Student: The target is a bacterial DUF4143 domain-containing protein: MSYYRTPAGVEIDFIIETAKRRPGSDPRVVAVEVKRAERWDRAWEKALLSLSASAGVKVERMIGVYCGTRAYRFGDVQVWPVADFVKALYGGDVF

The starting antibody Fv, numbered sequentially along each chain, is: VH: QVQLQQPGAELVQPGTSVRLSCKASGYDLTLHSIHWVKQRPGQGLEWIGEIALFFDTVNYNEKFKTKATLTVDKSSSTAYMQLSSLTSEDSAVYYCTRQGLLYNYLDYWGQGTLVTVSA VL: DIQMTQSPASLSASVGETVTITCRASGNIKILVAWYQQKQGKSPQLLVYNDDVLADGVPSRFSGSESGTQYSLKINSLQPEDFGSYYCQHGTNTSWTFGSGTKLELK

The predicted pose of the binder on its target:
Amino acid sequence: MSYYRTPAGVEIDFIIETAKRRPGSDPRVVAVEVKRAERWDRAWEKALLSLSASAGVKVERMIGVYCGTRAYRFGDVQVWPVADFVKALYGGDVF
Amino acid sequence: QVQLQQPGAELVQPGTSVRLSCKASGYDLTLHSIHWVKQRPGQGLEWIGEIALFFDTVNYNEKFKTKATLTVDKSSSTAYMQLSSLTSEDSAVYYCTRQGLLYNYLDYWGQGTLVTVSA
Amino acid sequence: DIQMTQSPASLSASVGETVTITCRASGNIKILVAWYQQKQGKSPQLLVYNDDVLADGVPSRFSGSESGTQYSLKINSLQPEDFGSYYCQHGTNTSWTFGSGTKLELK
Repeated sequence: MSYYRTPAGVEIDFIIETAKRRPGSDPRVVAVEVKRAERWDRAWEKALLSLSASAGVKVERMIGVYCGTRAYRFGDVQVWPVADFVKALYGGDVF
Repeated sequence: QVQLQQPGAELVQPGTSVRLSCKASGYDLTLHSIHWVKQRPGQGLEWIGEIALFFDTVNYNEKFKTKATLTVDKSSSTAYMQLSSLTSEDSAVYYCTRQGLLYNYLDYWGQGTLVTVSA
Repeated sequence: DIQMTQSPASLSASVGETVTITCRASGNIKILVAWYQQKQGKSPQLLVYNDDVLADGVPSRFSGSESGTQYSLKINSLQPEDFGSYYCQHGTNTSWTFGSGTKLELK
């Protein structure tokens, strides 16, 4: 598990490599952005989308996690309440 | 154990509607999307649509948008698909299937309901 | 929507042979592909997801791979129970597509 920072200082809180790199293959990752807010702000997806568009990586899933109660699908980004995301982690469903 | 239970067969008349059921058990129905898939005899798999309670969304293949209606009854843990204005082209096996969490694959499948539309 | 061109449409092979089934995605975008096995008279079953991850309980003679826009399912040392149809699949949050299928007949 690691985190990612763009040259402009924008961060992704967690980048999870889901498979060992093979020669000639891009790394494969799940990218997770975590916010303490109770309302999701669509601007927080920017780093995830930037990573997904990058050469040299295959982003398998982009996830926003926040302190609200509703889940959303915004394009290829899934937004999860933290309680539901923690439940998914304990079930082994994220990796 | 995750299970999706479907009735085995439905015999219906042209021009009518039928509502197919898919009873889910062994997991949290509110977390995983339910998808519906059509397979005509000797043919491949065709995606009809999905209903996702977690995201409060329903999505349809455009081909089926006026043919199929997807709903869920949370209290009975049952997903439904209504097929309207039945013709012989609707004779097929219809599967309900569960989407994996976070990813776009279908990990558990019902046994399918054979719908036969005959005069 | 991304079209999935699956080949071959049918394939005959002997027990012990190694076979490869392919799906080619339209366009130049990276996708995730899943593979399903359907034995005659049965529901499809997930074999491989996310290109190359074996589903639980799937024998290690099955493997998936990706190269560019081509996605492959390989079956090493075919067994009699591998007879049936195979489908690739891609999905987004709004659109899901199956390949046309490959019927594998054991001789």

Tutor: All structures and effects discussed here come from a computational model and remain unverified by measurement.

Student: Is heavy Leu31Gln + Leu101Val predicted to raise affinity?

Tutor: No, predicted affinity drops sharply, and the complex cannot be modelled reliably. In the starting design, our reference, heavy Leu101 lies against target Trp80, Ala88 and Asp93, while heavy Leu31 grazes target Lys87. A shorter valine may cover that surface poorly, though glutamine could also be responsible.

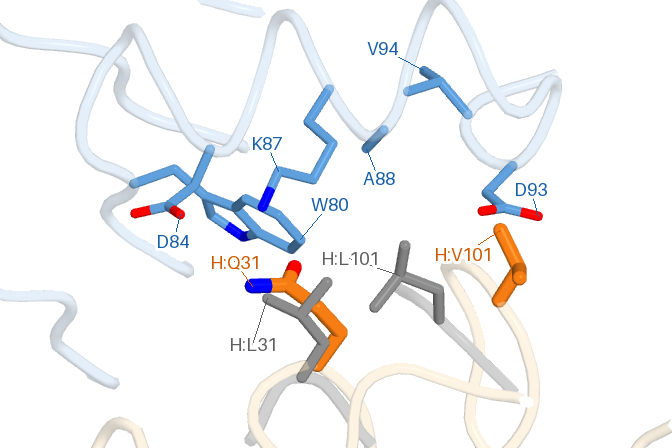
Heavy Leu31Gln + Leu101Val laid onto the reference pose near target Trp80, Lys87 and Ala88, with old side chains gray, new ones orange and target residues blue. These views use one predicted model apiece and draw its polar contacts as dashes; a bond that most other predictions lack is treated as absent in the text.

Student: What's the predicted binding verdict on heavy Glu50Ser + Phe55Glu?

Tutor: Very unfavorable, with no dependable placement. In CDR-H2, Glu50 forms a salt bridge with target Arg73, and Phe55 covers target Ala71, Tyr72, Arg73 and Gln78. Removing that charge pair while putting a carboxylate in a packing position probably costs too much.

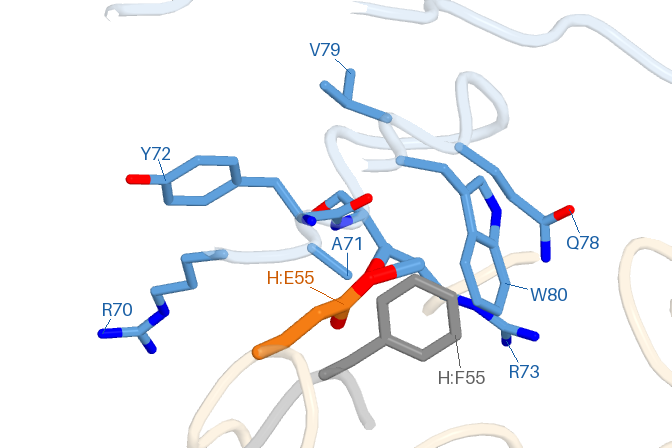
Heavy Phe55Glu near target Tyr72, Arg73 and Gln78.

Student: Does light Leu32Phe + Asn93Lys increase, decrease or preserve predicted binding?

Tutor: It greatly decreases it, leaving the pose uncertain. Light Leu32 rests on target Lys58 and Glu60; light Asn93 touches target Arg73 and hydrogen-bonds to the Gly75 backbone. The ring may crowd its neighbors, or the lysine may repel the arginine.

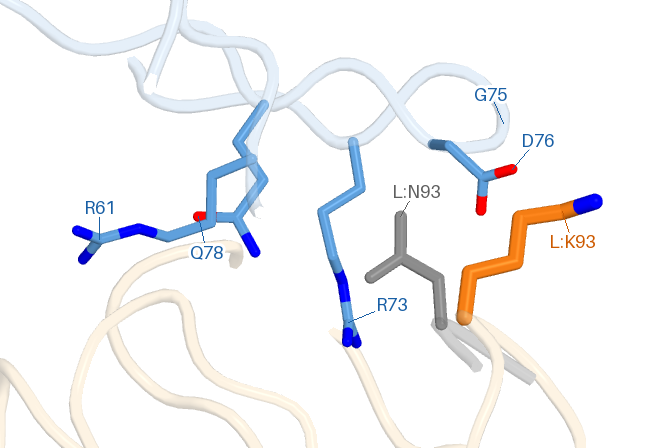
Light Asn93Lys near target Arg73, Gly75 and Asp76.

Student: Does heavy Thr57Ile + Asn59Ser gain affinity in the model?

Tutor: No, it loses a great deal, and no trustworthy pose emerges. Both original residues only brush target Arg73, so their contacts don't explain so large an effect.

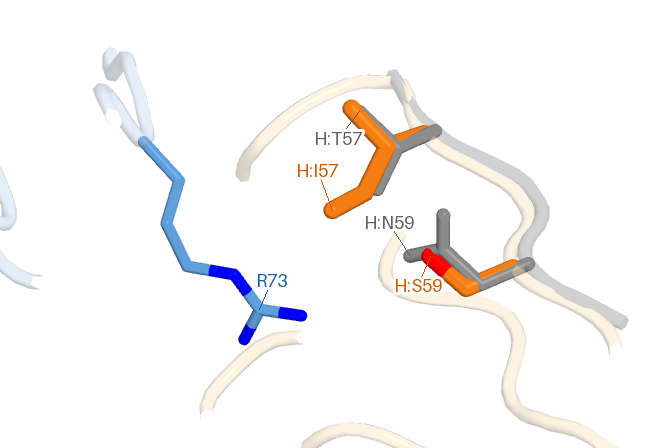
Heavy Thr57Ile + Asn59Ser beside target Arg73.

Student: What's the verdict on heavy Asp28Asn + Phe54Leu?

Tutor: Unfavorable: weaker predicted binding. Heavy Leu54 meets target Ala71, Trp80 and Asp84 just as phenylalanine does, and heavy 28 still skims target Lys87. Losing a negative charge near that lysine might matter, but the contacts leave the cause open.

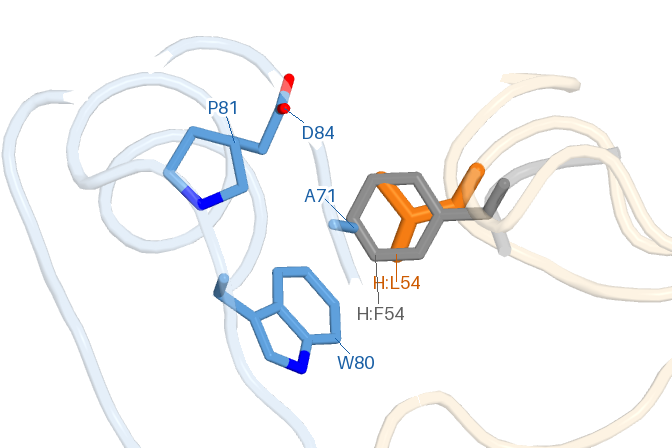
Heavy Phe54Leu near target Ala71, Trp80 and Asp84.

Student: How would you classify predicted binding for heavy Tyr103Arg + Asn104Ser?

Tutor: Increased, so this variant becomes the reference. In CDR-H3, Tyr103 leans on target Glu60, whereas Arg103 hydrogen-bonds to the backbone of target Asp93 and Phe95. Heavy 104 gives up a faint contact with target Arg61. Arginine's reach and hydrogen-bond donors plausibly suit the target's C-terminal tail, although serine may contribute.

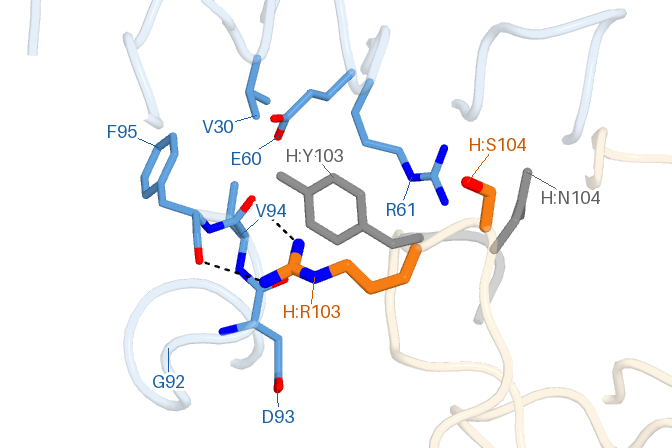
Heavy Tyr103Arg + Asn104Ser near target Glu60, Arg61, Asp93 and Phe95.

Student: Is heavy Phe55Tyr + heavy Arg103Tyr + light Asn93Tyr expected to improve affinity?

Tutor: No, expected affinity falls steeply, and the docking becomes unreliable. The variant removes the arginine that bonds to the tail and the asparagine that now bonds to target Gly75 and Gln78. It also adds a hydroxyl to a packed ring at heavy 55. Any of these could hurt.

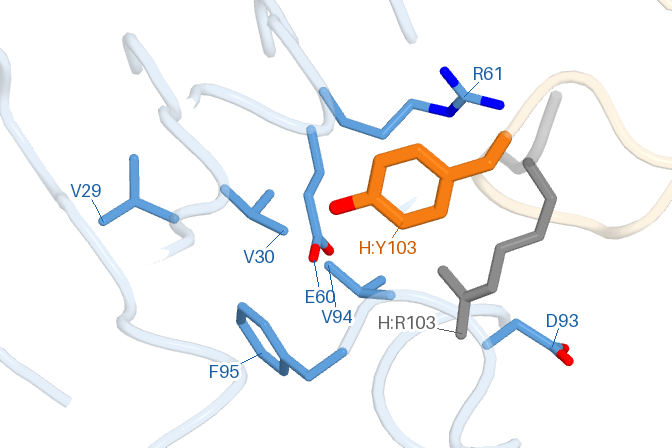
Heavy Arg103Tyr laid onto the reference pose near target Glu60, Asp93 and Phe95.

Student: What's the verdict on heavy Ala52Lys + light Asn93Leu?

Tutor: Much weaker predicted binding, without a credible pose. Heavy Ala52 sits just within reach of target Arg73, where lysine would bring bulk and like charge. At light 93, leucine resembles asparagine in size, but its side chain cannot hydrogen-bond.

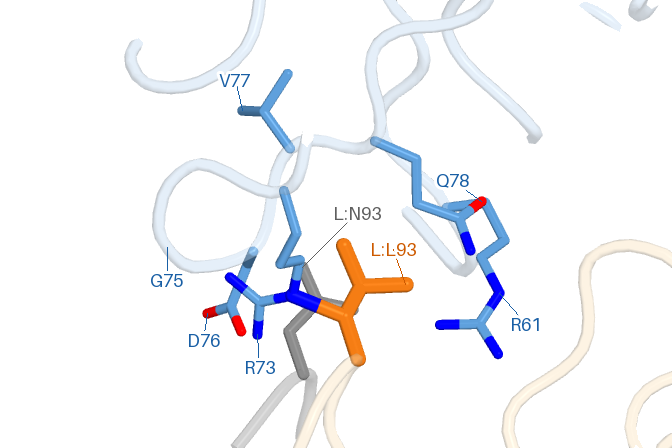
Light Asn93Leu near target Arg73, Gly75 and Gln78.

Student: Is predicted binding higher, lower or unchanged with heavy Phe54Met + light Asp52Trp?

Tutor: Higher, and this is the new reference. Heavy Met54 keeps phenylalanine's partners. In CDR-L2, Trp52 trades salt bridges with target Arg22 and Arg28 for packing against both and Ser25, plus a hydrogen bond to the target Lys20 backbone. Indole rings stack well on arginines, which may outweigh the lost charge pairs, but neither mutation appears alone.

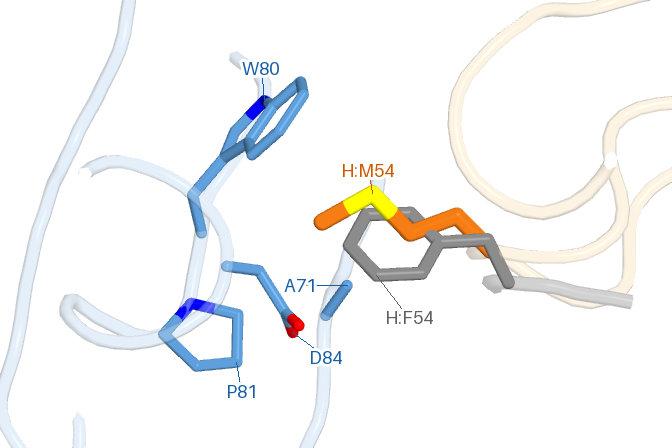
Heavy Phe54Met near target Ala71, Trp80 and Asp84.

Student: Does heavy Leu102Ile + light Trp52Asp bring a predicted affinity gain?

Tutor: No, a large loss. Light Asp52 recovers its salt bridges but gives up the Lys20 bond and Ser25 contact on the target. Heavy Ile102 retains target Ile63, Trp80 and Val94 and adds Arg61, yet heavy Leu31, Phe55 and Leu101 each lose a contact. This fits a preference for tryptophan, though isoleucine's branching may also disturb the loop.

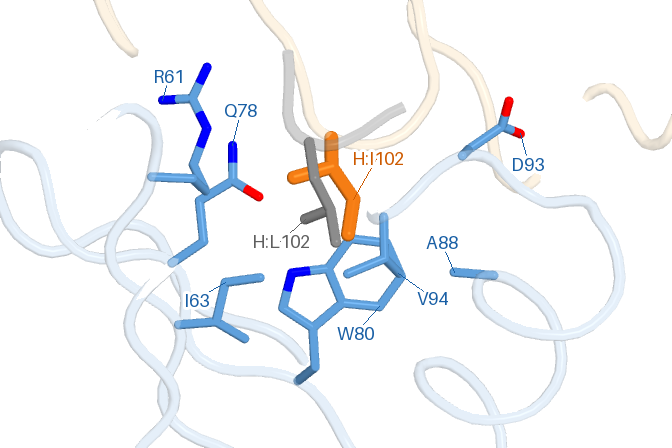
Heavy Leu102Ile near target Arg61, Ile63, Trp80 and Val94.

Student: What's the verdict on heavy Met54Leu + heavy Gly100Phe + light Ile31Leu?

Tutor: Favorable: stronger predicted binding, and the reference moves to this variant. Heavy Gly100 has no lasting contact, while Phe100 covers target Ala88, Asp93 and Val94, partly taking over from heavy Leu101. Heavy 54 keeps its partners, and light 31 keeps its backbone bond to target Lys58. Filling that largely nonpolar patch is the likeliest benefit, though it isn't isolated.

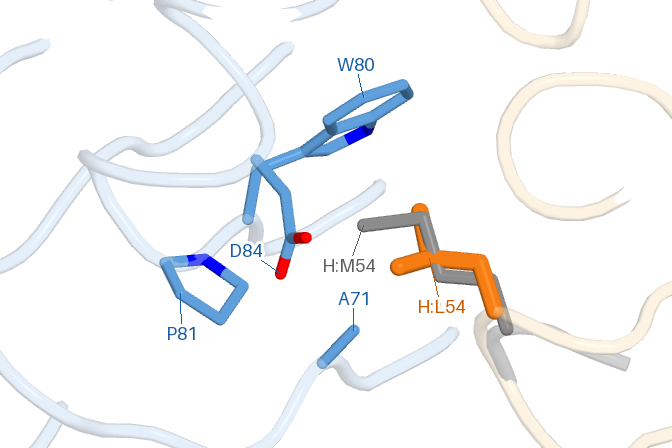
Heavy Met54Leu near target Ala71, Trp80 and Asp84.

Student: How do you classify heavy Leu102Tyr + light Thr92Tyr?

Tutor: Predicted binding decreases. Heavy Leu102 now nestles among target Ile63, Trp80, Phe85 and Phe95; tyrosine keeps only Trp80 and adds a backbone bond to target Gln78. Light 92 loses its backbone bond to target Arg61 and merely grazes Asp76. The rings may be too large for these sites.

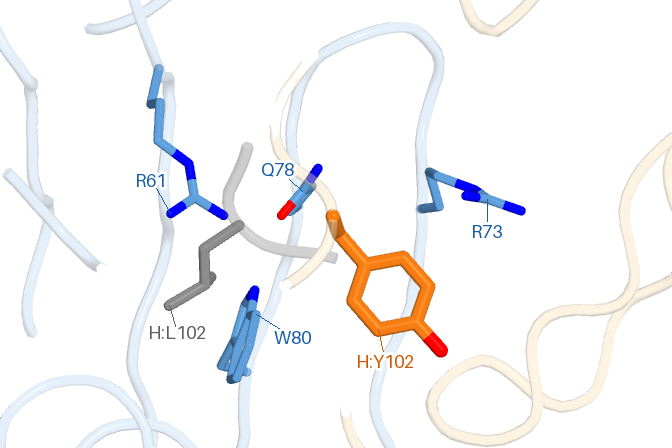
Heavy Leu102Tyr near target Gln78 and Trp80, with the reference laid onto the new pose.

Student: Is heavy Arg103Ala + Ser104Pro a predicted gain in affinity?

Tutor: No, predicted affinity is much lower. In this reference, heavy Arg103 forms a salt bridge with target Glu60 and touches Thr18 and Phe95; alanine keeps only the backbone bond to target Arg61. Heavy Ser104 bonds to Glu60 through both backbone and side chain, whereas proline, lacking donors, simply packs there. Depriving that glutamate of these partners probably explains the loss.

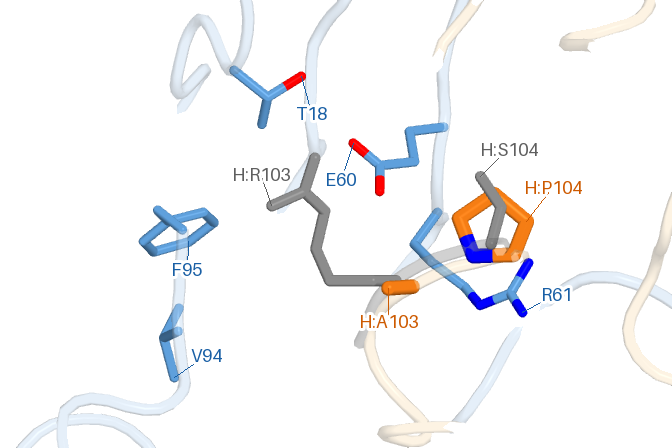
Heavy Arg103Ala + Ser104Pro near target Glu60, Arg61 and Phe95.

Student: What's the verdict on heavy Phe55Leu + Asn59Asp?

Tutor: Indifferent: no real predicted change, so the reference stays. Heavy Leu55 retains only target Gln78 from the ring's broad footprint. Heavy Asp59 gains a salt bridge with target Arg73 as heavy Glu50 loses its own. The arginine seemingly swaps partners, and gains and losses may cancel.

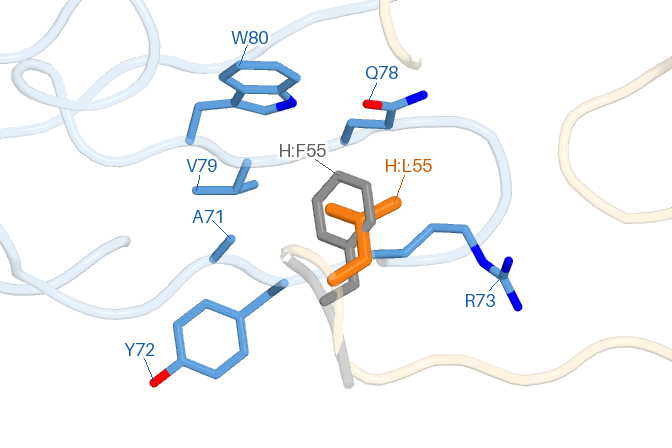
Heavy Phe55Leu near target Tyr72, Arg73, Gln78 and Trp80.

Student: Which way does predicted binding go with heavy Glu50Thr + heavy Phe55Tyr + light Thr92Leu?

Tutor: Far down, with no reliable complex. Target Arg73 loses its acidic partner, this time without a replacement. The added hydroxyl at heavy 55 may also fit poorly, and leucine may disturb light 92's backbone bond to target Arg61.

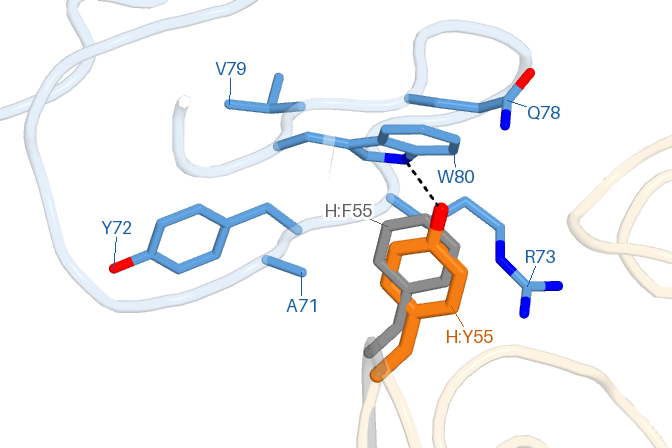
Heavy Phe55Tyr near target Ala71, Arg73 and Trp80.

Student: Does heavy Phe100Tyr + light Gly91Gln + light Thr92Asp raise modelled affinity?

Tutor: No, it lowers it greatly, and the pose is unresolved. Tyrosine brings a hydroxyl to the patch around target Ala88 and Val94. In CDR-L3, Gly91 lies near target Arg61 and Thr92 bonds to it, so added bulk or charge may distort that loop. The three effects can't be separated.

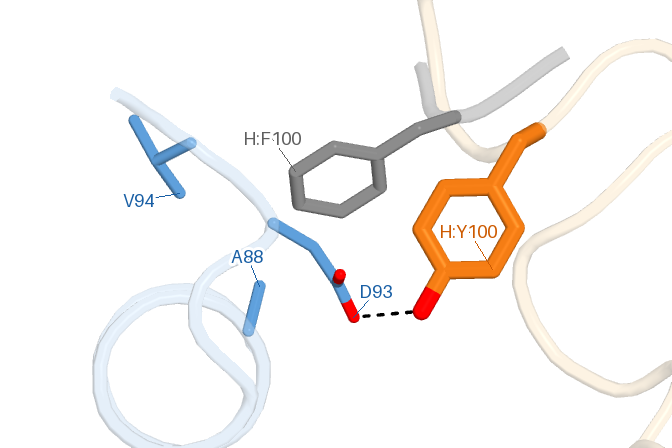
Heavy Phe100Tyr near target Ala88, Asp93 and Val94.

Student: Which design comes out best overall?

Tutor: The one carrying heavy Phe54Leu + Gly100Phe + Tyr103Arg + Asn104Ser and light Ile31Leu + Asp52Trp. Its interface is confidently modelled, and it is predicted to bind far better than the start: VH: QVQLQQPGAELVQPGTSVRLSCKASGYDLTLHSIHWVKQRPGQGLEWIGEIALLFDTVNYNEKFKTKATLTVDKSSSTAYMQLSSLTSEDSAVYYCTRQFLLRSYLDYWGQGTLVTVSA VL: DIQMTQSPASLSASVGETVTITCRASGNIKLLVAWYQQKQGKSPQLLVYNDWVLADGVPSRFSGSESGTQYSLKINSLQPEDFGSYYCQHGTNTSWTFGSGTKLELK

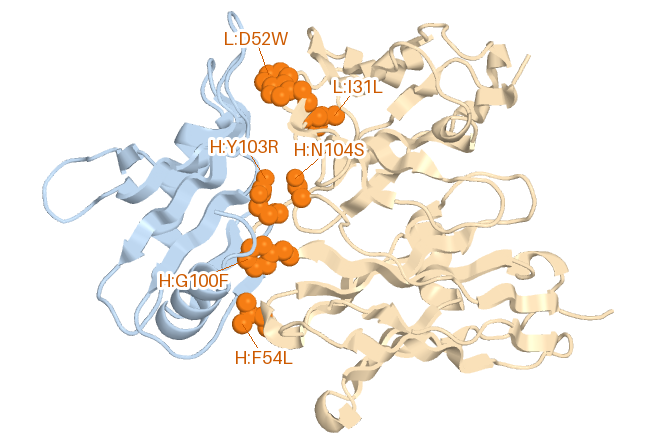
The final complex, with the target pale blue, the antibody pale orange and side chains that differ from the start as orange spheres.

Student: What does this target want from a binder?

Tutor: The predictions favor nonpolar side chains around target Trp80 and the neighboring tail: phenylalanine at heavy 100, leucines at heavy 31, 101 and 102, and packing from heavy 54 and 55. Phenylalanine, methionine and leucine all reach the same partners at heavy 54.

Around that core, they favor arginine and serine at heavy 103 and 104 for target Glu60, and an acid for target Arg73, from heavy 50 or possibly 59. On the light chain, they favor Trp52 against target Arg22 and Arg28, Asn93 bonding around target Gly75 and Gln78, and Thr92 beside target Arg61. Light Asp51 and Glu66 also pair with target Arg28 and Lys58.

They argue against lysines near target Arg73, leaving Arg73 or Glu60 unpartnered, bulkier residues at light 91 to 93, tyrosine or glutamate at heavy 55, and isoleucine or tyrosine at heavy 102. Because every variant combines mutations, each single-position preference remains an inference.